Side-chain changes in a minibinder against an archaeal Lsm C-terminal domain-containing protein

The binder covers a surface of helices, loops and strand on an Lsm C-terminal domain-containing protein from unclassified Candidatus Heimdallarchaeota. All structures and effects on binding are computed, and none has been tested experimentally.

Target sequence: MSANLSRNYKTEMNAFAGHNVIIETTNGKKIKGLLIGLNADDMSMILGDATVNDVNHHRLFLSGKIISEMYLGEAPFNIAGLKTALEEVFKKSGVKYYDDTQTIVVMDRYKVKEGGVEGEGPIADRIRRIWQSHIDQYKTDGPSE

Starting sequence of the 73-residue binder: SYAEEASDYMIELMYLLGDNKITNEVFDLLEEGKYDDAKNYVRKNVKKKDQKEPLKKIDKIIELLIKIAKENQ

In silico complex, binder last:
């Protein structure tokens, strides 16, 4: 049981990597950014595109000793999963993904992004329902009580 | 709902036509209410041997689109 809990702790700590996090430091600063790297043994961290008191940094190293609390931000949008869900309906040939704009295009016509679906009509509405179901599955508020 | 039924038939039509350009032109015409133009586009741009099922699906889609329009009055 103790070893099982220790394995769970490391797994859950490592699951923060790749996510946006909100960090409160021991001196009361709030830091936001993408957790690129985490050393779970000493809690040292590397953040990308981090904001410290409204100042942005491309990379930020944090000593584990200054971390008081860390929260998960919103879960990352799983665009690959959405693409797969759309391919089940529209075939692989009907669904294209453009990584530079993070946009899925269905039937060379309907644009699908994290923020929603462009287009009107019954097909657009069907795509919007697939998008909404996918969003609802992956949406989080972050850690709170 | 009529919109869900319409989307089902429109997806079946997409599979039957098999070409995104043809399908999108048909969908544009249907959504603009140009029902005869949509059917004529199929007659003009799809091989005659392949027209029967697409035209049947288009008739069903038109019926549903008319019902959707009446709901929105």
């Amino acid at each position: 049981m103790s070893a099982n809990l220790s394995r769970n702790y490391k797994t859950e700590m490592n699951a923060f990597a790749g996510h946006n996090v909100i960090i409160e430091t021991t001196n009361g600063k709030k830091i936001k950014g993408l957790l690129i790297g985490l050393n779970a043994d000493d809690m040292s961290m590397i953040l990308g595109d981090a904001t410290v008191n409204d100042v942005n940094h491309h990379r930020l190293f944090l000593s584990g000793k200054i971390i008081s609390e860390m929260y998960l931000g919103e879960a990352p949008f799983n665009i690959a999963g959405l693409k797969t869900a759309l391919e089940e309906v529209f075939k692989k040939s009907g669904v294209k993904y453009y990584d530079d704009t993070q946009t899925i295009v269905v039937m060379d016509r309907y644009k699908v992004k994290e923020g929603g679906v462009e287009g009107e009509g019954p097909i657009a509405d069907r795509i919007r329902r697939i998008w909404q179901s996918h969003i609802d599955q992956y949406k989080t508020d972050g850690p709170s009580e | 709902s009529y919109a869900e039924e319409a989307s089902d038939y429109m997806i079946e039509l997409m599979y039957l036509l098999g070409d995104n350009k043809i399908t999108n032109e048909v969908f544009d015409l249907l959504e603009e209410g140009k029902y005869d133009d949509a059917k004529n586009y199929v007659r003009k741009n799809v091989k005659k041997k392949d027209q029967k099922e697409p035209l049947k699906k288009i008739d069903k889609i038109i019926e549903l689109l008319i019902k959707i329009a009446k709901e929105n009055q």

The target presents nonpolar V89, F90, M107, P122 and I123, bordered by charged D108, R109 and R126. Binder helix 1 lies across F90, P122 and R126, while helix 2 covers M107 through R109. Each step changes the incumbent, the best binder so far.

With S7L in helix 1, predicted binding falls sharply. The serine rests against target P122 and hydrogen-bonds to R126, whereas the variant has no reliable placement. Leucine cannot make that bond and may be too bulky here.

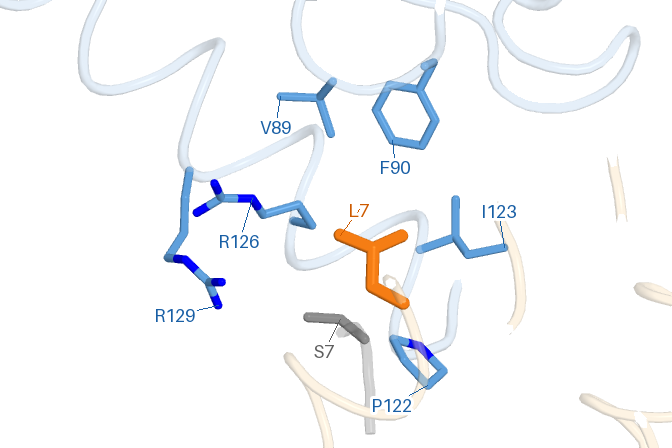
S7L near target P122 and R126, with the old side chain gray, the new one orange and target residues blue. In every panel, a dashed line is a polar contact in that particular model; a bond that most other predictions lack is treated as absent in the text.

Should D8N/N24D be made, recognition is expected to deteriorate. In helix 1, N8 reduces a salt bridge with target R126 to a hydrogen bond. In helix 2, D24 gains a salt bridge with target R109 but loses the hydrogen bond to the M107 backbone. Either loss could outweigh the gain.

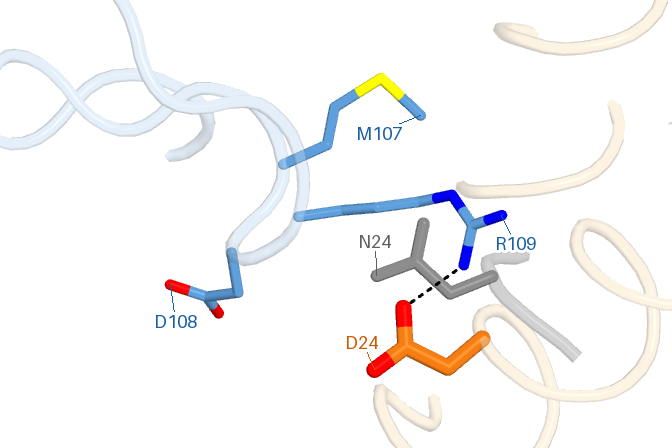
N24D beside target M107, D108 and R109.

The binder carrying E4L is predicted to underperform the incumbent by a wide margin. No dependable complex emerges, although this helix 1 glutamate only grazes target R129. The contacts do not explain so large an effect.

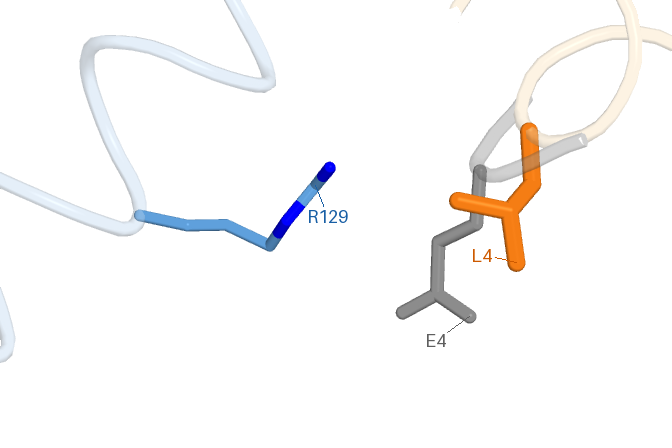
E4L beside target R129.

With I11D/N20H, modeled binding drops steeply, and the binder finds no settled position. I11 sits against target V89, F90 and I123, where burying an aspartate would probably be costly. Replacing N20, which hydrogen-bonds to target D108 from helix 2, may also contribute.

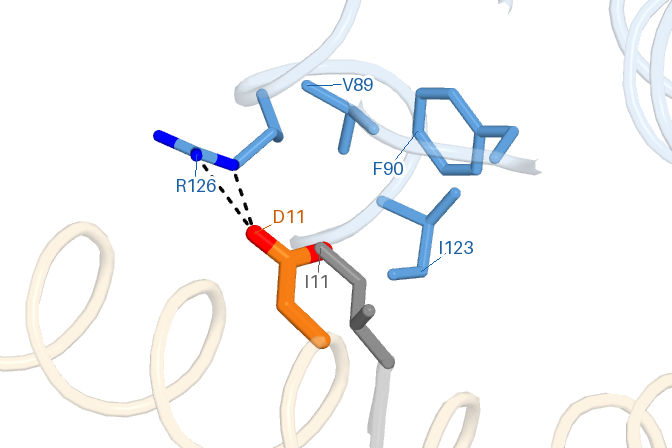
I11D among target V89, F90, I123 and R126.

Should S7D/F27Y be made, predicted recognition deteriorates severely, leaving no trustworthy complex. Aspartate brings charge beside target P122, and tyrosine adds a hydroxyl to the helix 2 ring that touches target M107. Either polar group could be poorly accommodated.

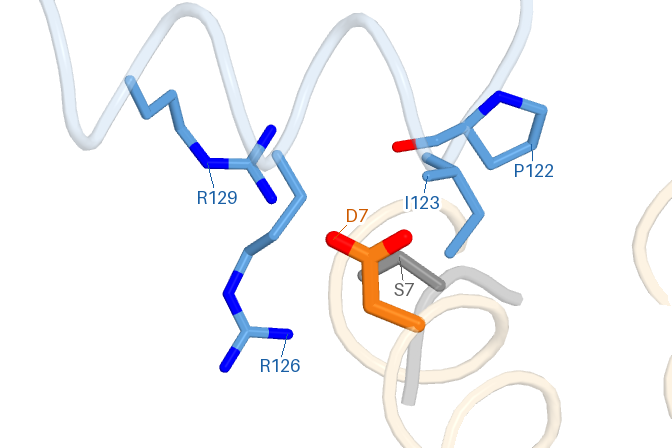
S7D, overlaid on the earlier pose, near target P122 and R126.

The M14V/N20Y variant falls far below the incumbent in predicted binding. Its placement is uncertain. Valine may be too short to reach target F90 and M107 as M14 does from helix 1, but its effect cannot be separated from that of tyrosine.

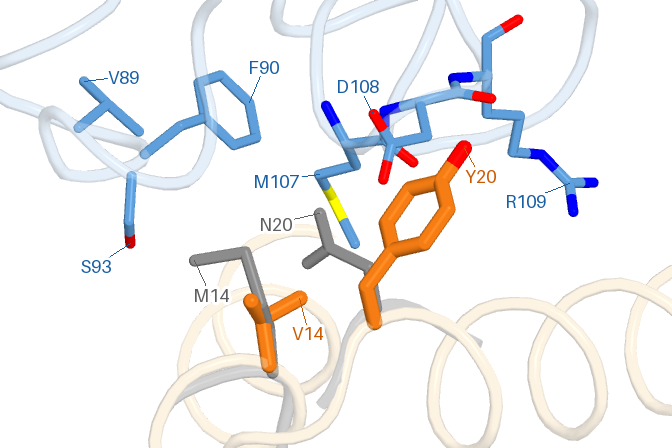
M14V/N20Y, overlaid on the earlier pose, near target F90, M107 and D108.

With T23W in helix 2, computed binding stays about level. Tryptophan keeps the threonine's contact with target M107 and reaches R109, while binder N24 stops packing there. The position appears to tolerate bulk without benefit, and the starting design remains the incumbent.

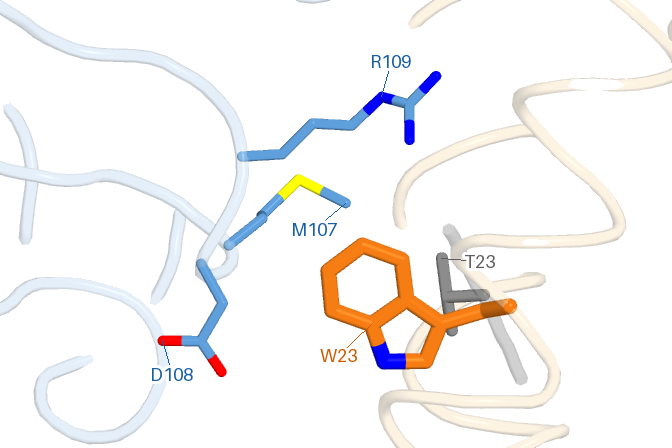
T23W beside target M107 and R109.

Should N20F/E31K be made, recognition is predicted to improve. F20 gives up the hydrogen bond to target D108 but spreads over S93, G94 and M107. In helix 2, K31 forfeits the salt bridge to target R109 and only brushes E120. The broader packing plausibly pays for these losses, though neither change is tested alone. Both are carried forward.

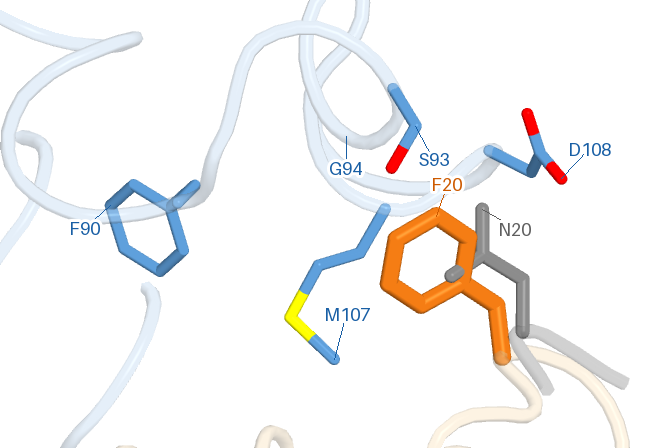
N20F against target S93, G94 and M107.

The binder carrying I11F/D28Y is expected to bind far less well than the incumbent. No convincing arrangement is found. Phenylalanine may crowd the isoleucine's site at target V89 and F90, while tyrosine removes a helix 2 salt bridge to R109.

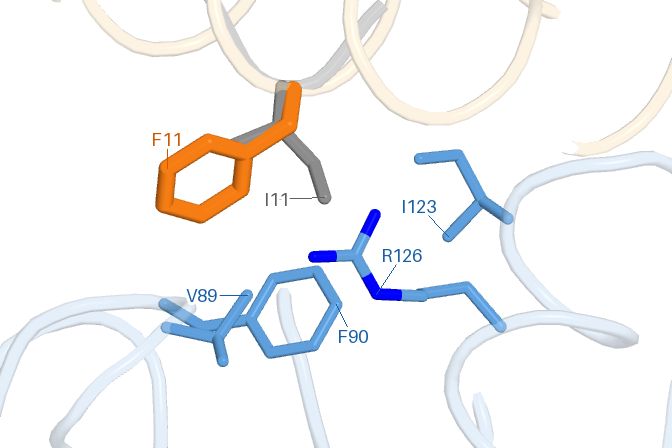
I11F, overlaid on the earlier pose, among target V89, F90 and I123.

With M14F, predicted binding goes down. The ring touches target F90 and M107 just as methionine does, but binder S7 loses its packing against R126. A flexible side chain may let helix 1 seat more evenly.

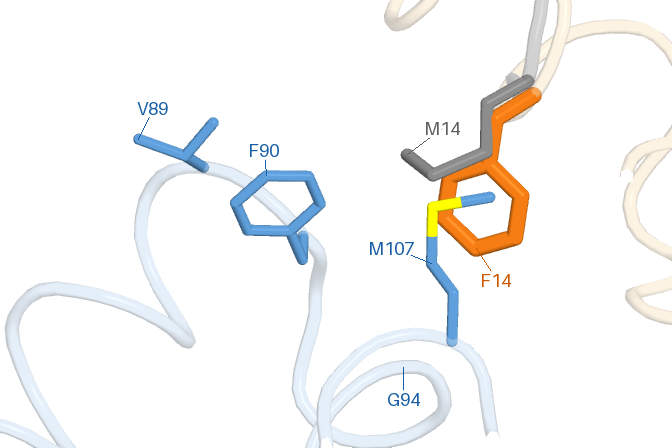
M14F between target F90 and M107.

Should F27V/K31Y be made, modeled recognition weakens. F27 now spans target M107 and I123, and valine retains only I123. Y31 adds contact with target G121 and P122, apparently too little to compensate.

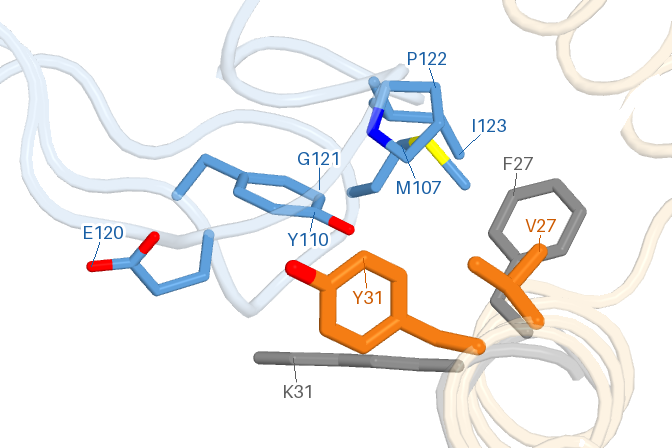
F27V/K31Y near target M107, G121, P122 and I123.

The F27W/K31R variant outperforms the incumbent in predicted binding. Tryptophan offers a larger ring to target M107 and I123, and arginine hydrogen-bonds to Y110 despite lying near the positive R109. Either could supply the gain, and the pair joins the incumbent.

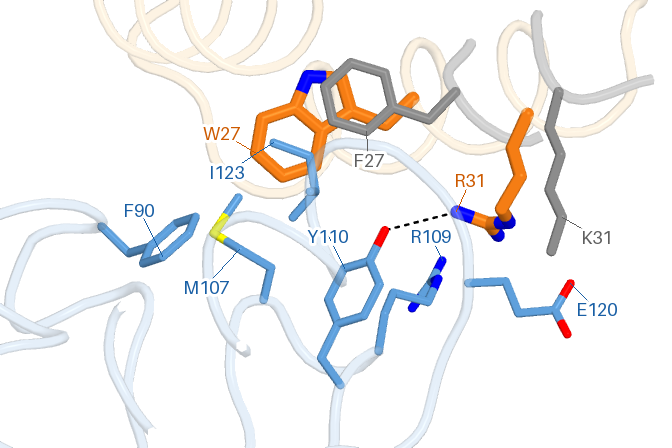
F27W/K31R near target M107, R109, Y110 and I123.

With A6P/F20K, computed binding is essentially unchanged. Proline gives up the helix 1 alanine's contact with target P122. Lysine forms a salt bridge with target D108 and a hydrogen bond to the S93 backbone, but approaches the positive K96. These effects may cancel, and neither change is kept.

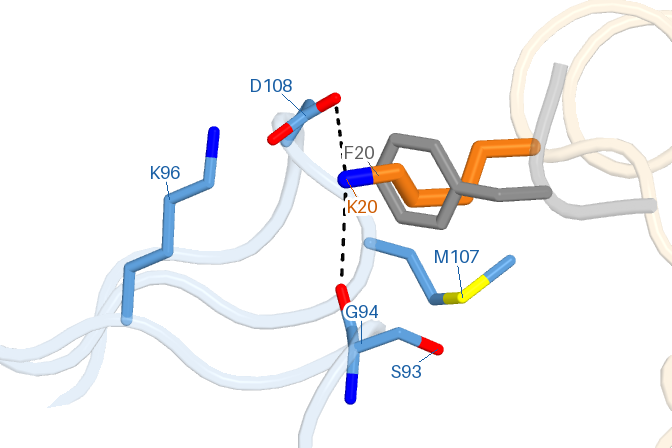
F20K near target S93, K96 and D108.

Should A3G be made, recognition is expected to improve. This N-terminal loop position hardly meets the target as either residue. However, binder Y2 now lies on target G121 and P122, and its backbone hydrogen-bonds to D125. Glycine's flexibility probably permits this arrangement, which comes at the cost of some helix 1 contacts, including the S7 hydrogen bond to target R126. A3G enters the incumbent.

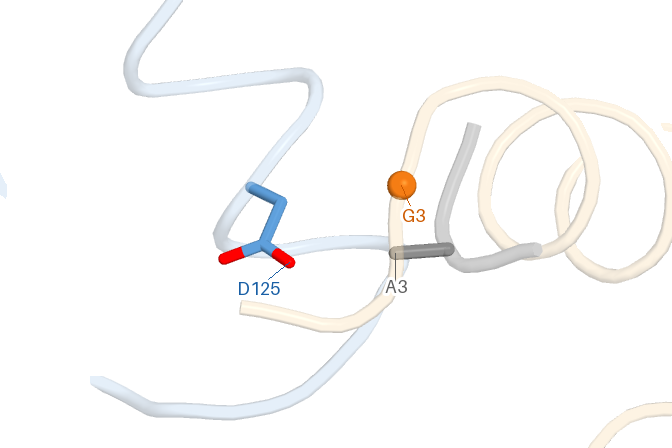
A3G beside target D125.

The binder carrying E4D/N24Q is predicted to trail the incumbent badly. It has no reliable placement, although both changes alter only side-chain length. Glutamine may overshoot the hydrogen bond from N24 to the target M107 backbone. Position 4, only lightly touching target R126 and R129, has already proved sensitive and could also be responsible.

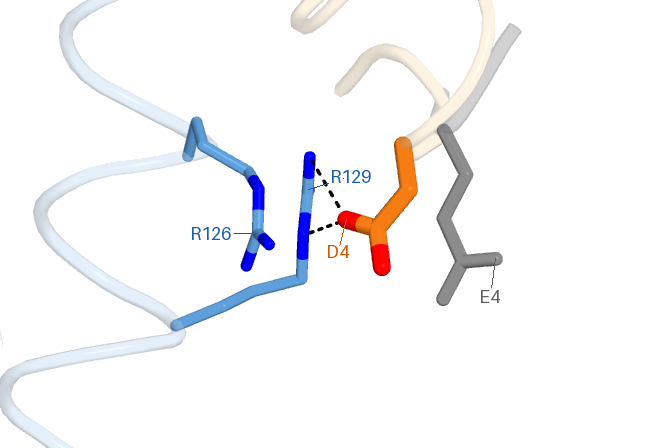
E4D beside target R126 and R129.

With F20Y/W27I, predicted binding declines sharply. Y20 leaves target S93 and G94 for D108, keeping M107. W27 covers target G121 and P122 in this incumbent, whereas isoleucine merely skims I123. Binder Y2 also disengages, so the cost probably reflects lost packing at several sites.

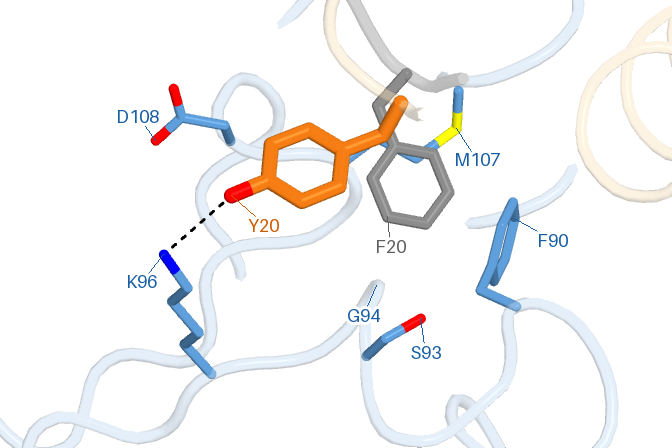
F20Y near target S93, G94, M107 and D108.

Should A6P be made alone, modeled recognition deteriorates. Proline still touches target P122, and binder S7 regains its hydrogen bond to R126, but Y2 loses its hold on G121, P122 and D125. A rigid proline may disfavor the N-terminal arrangement gained with G3.

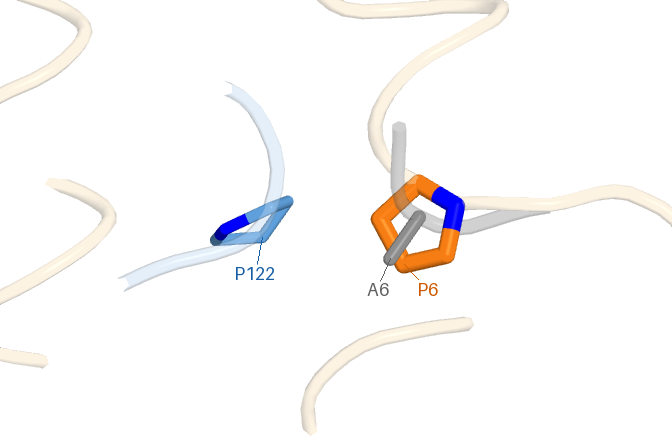
A6P beside target P122.

The S7P/M14F variant underperforms the incumbent in predicted binding. Proline packs against target P122 and R126 but lacks the serine's current hydrogen bonds to the P122 backbone and R129. F14 additionally reaches target K91. Because M14F alone is unfavorable in an earlier background, proline's share is uncertain.

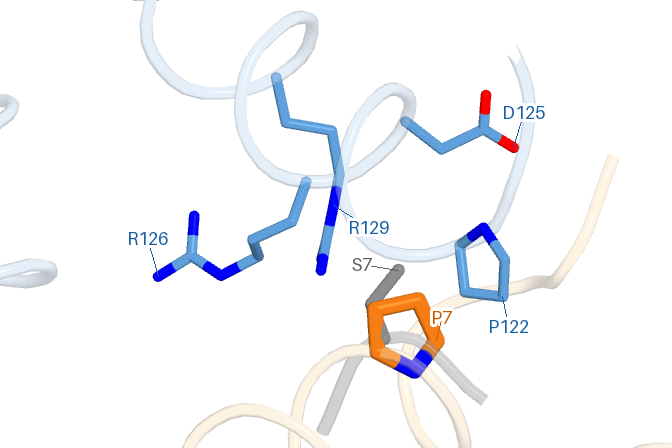
S7P near target P122, R126 and R129.

The best design overall carries A3G/N20F/F27W/E31R. It is predicted to bind far better than the start, with a confidently modeled interface in which binder R31 forms a salt bridge with target E120.

Final sequence: SYGEEASDYMIELMYLLGDFKITNEVWDLLREGKYDDAKNYVRKNVKKKDQKEPLKKIDKIIELLIKIAKENQ

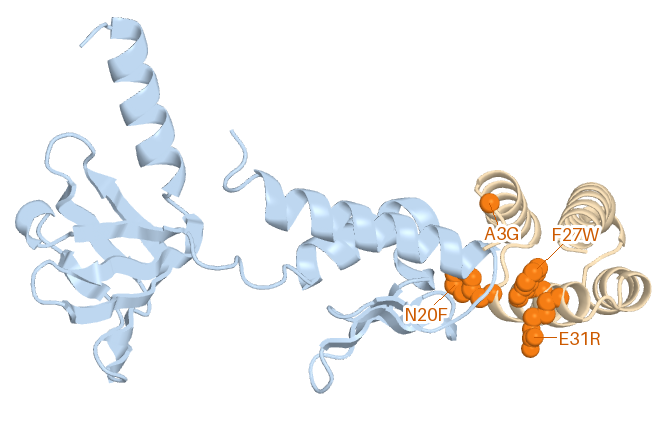
The final complex, with the target pale blue, the binder pale orange and side chains that differ from the start as orange spheres.

The predictions favor a nonpolar core on this target: binder I11 on V89 and F90, flexible M14 between F90 and M107, F20 over S93, G94 and M107, and a large aromatic at position 27 near G121 and P122. Lysine at position 20 appears tolerable in one pairing. Around the core, they favor small, hydrogen-bonding S7, acidic D8 and D28 facing target R126 and R109, N24 at the target M107 backbone, and R31 near target E120. Glycine at position 3 appears to let binder Y2 extend the interface.

The predictions argue against leucine at positions 4 and 7, phenylalanine at 14, and proline at 6 when Y2 is engaged. On the weaker evidence of paired changes, they also disfavor a charge or ring at 11, a short side chain at 14 or 27, tyrosine at 20 and replacement of N24.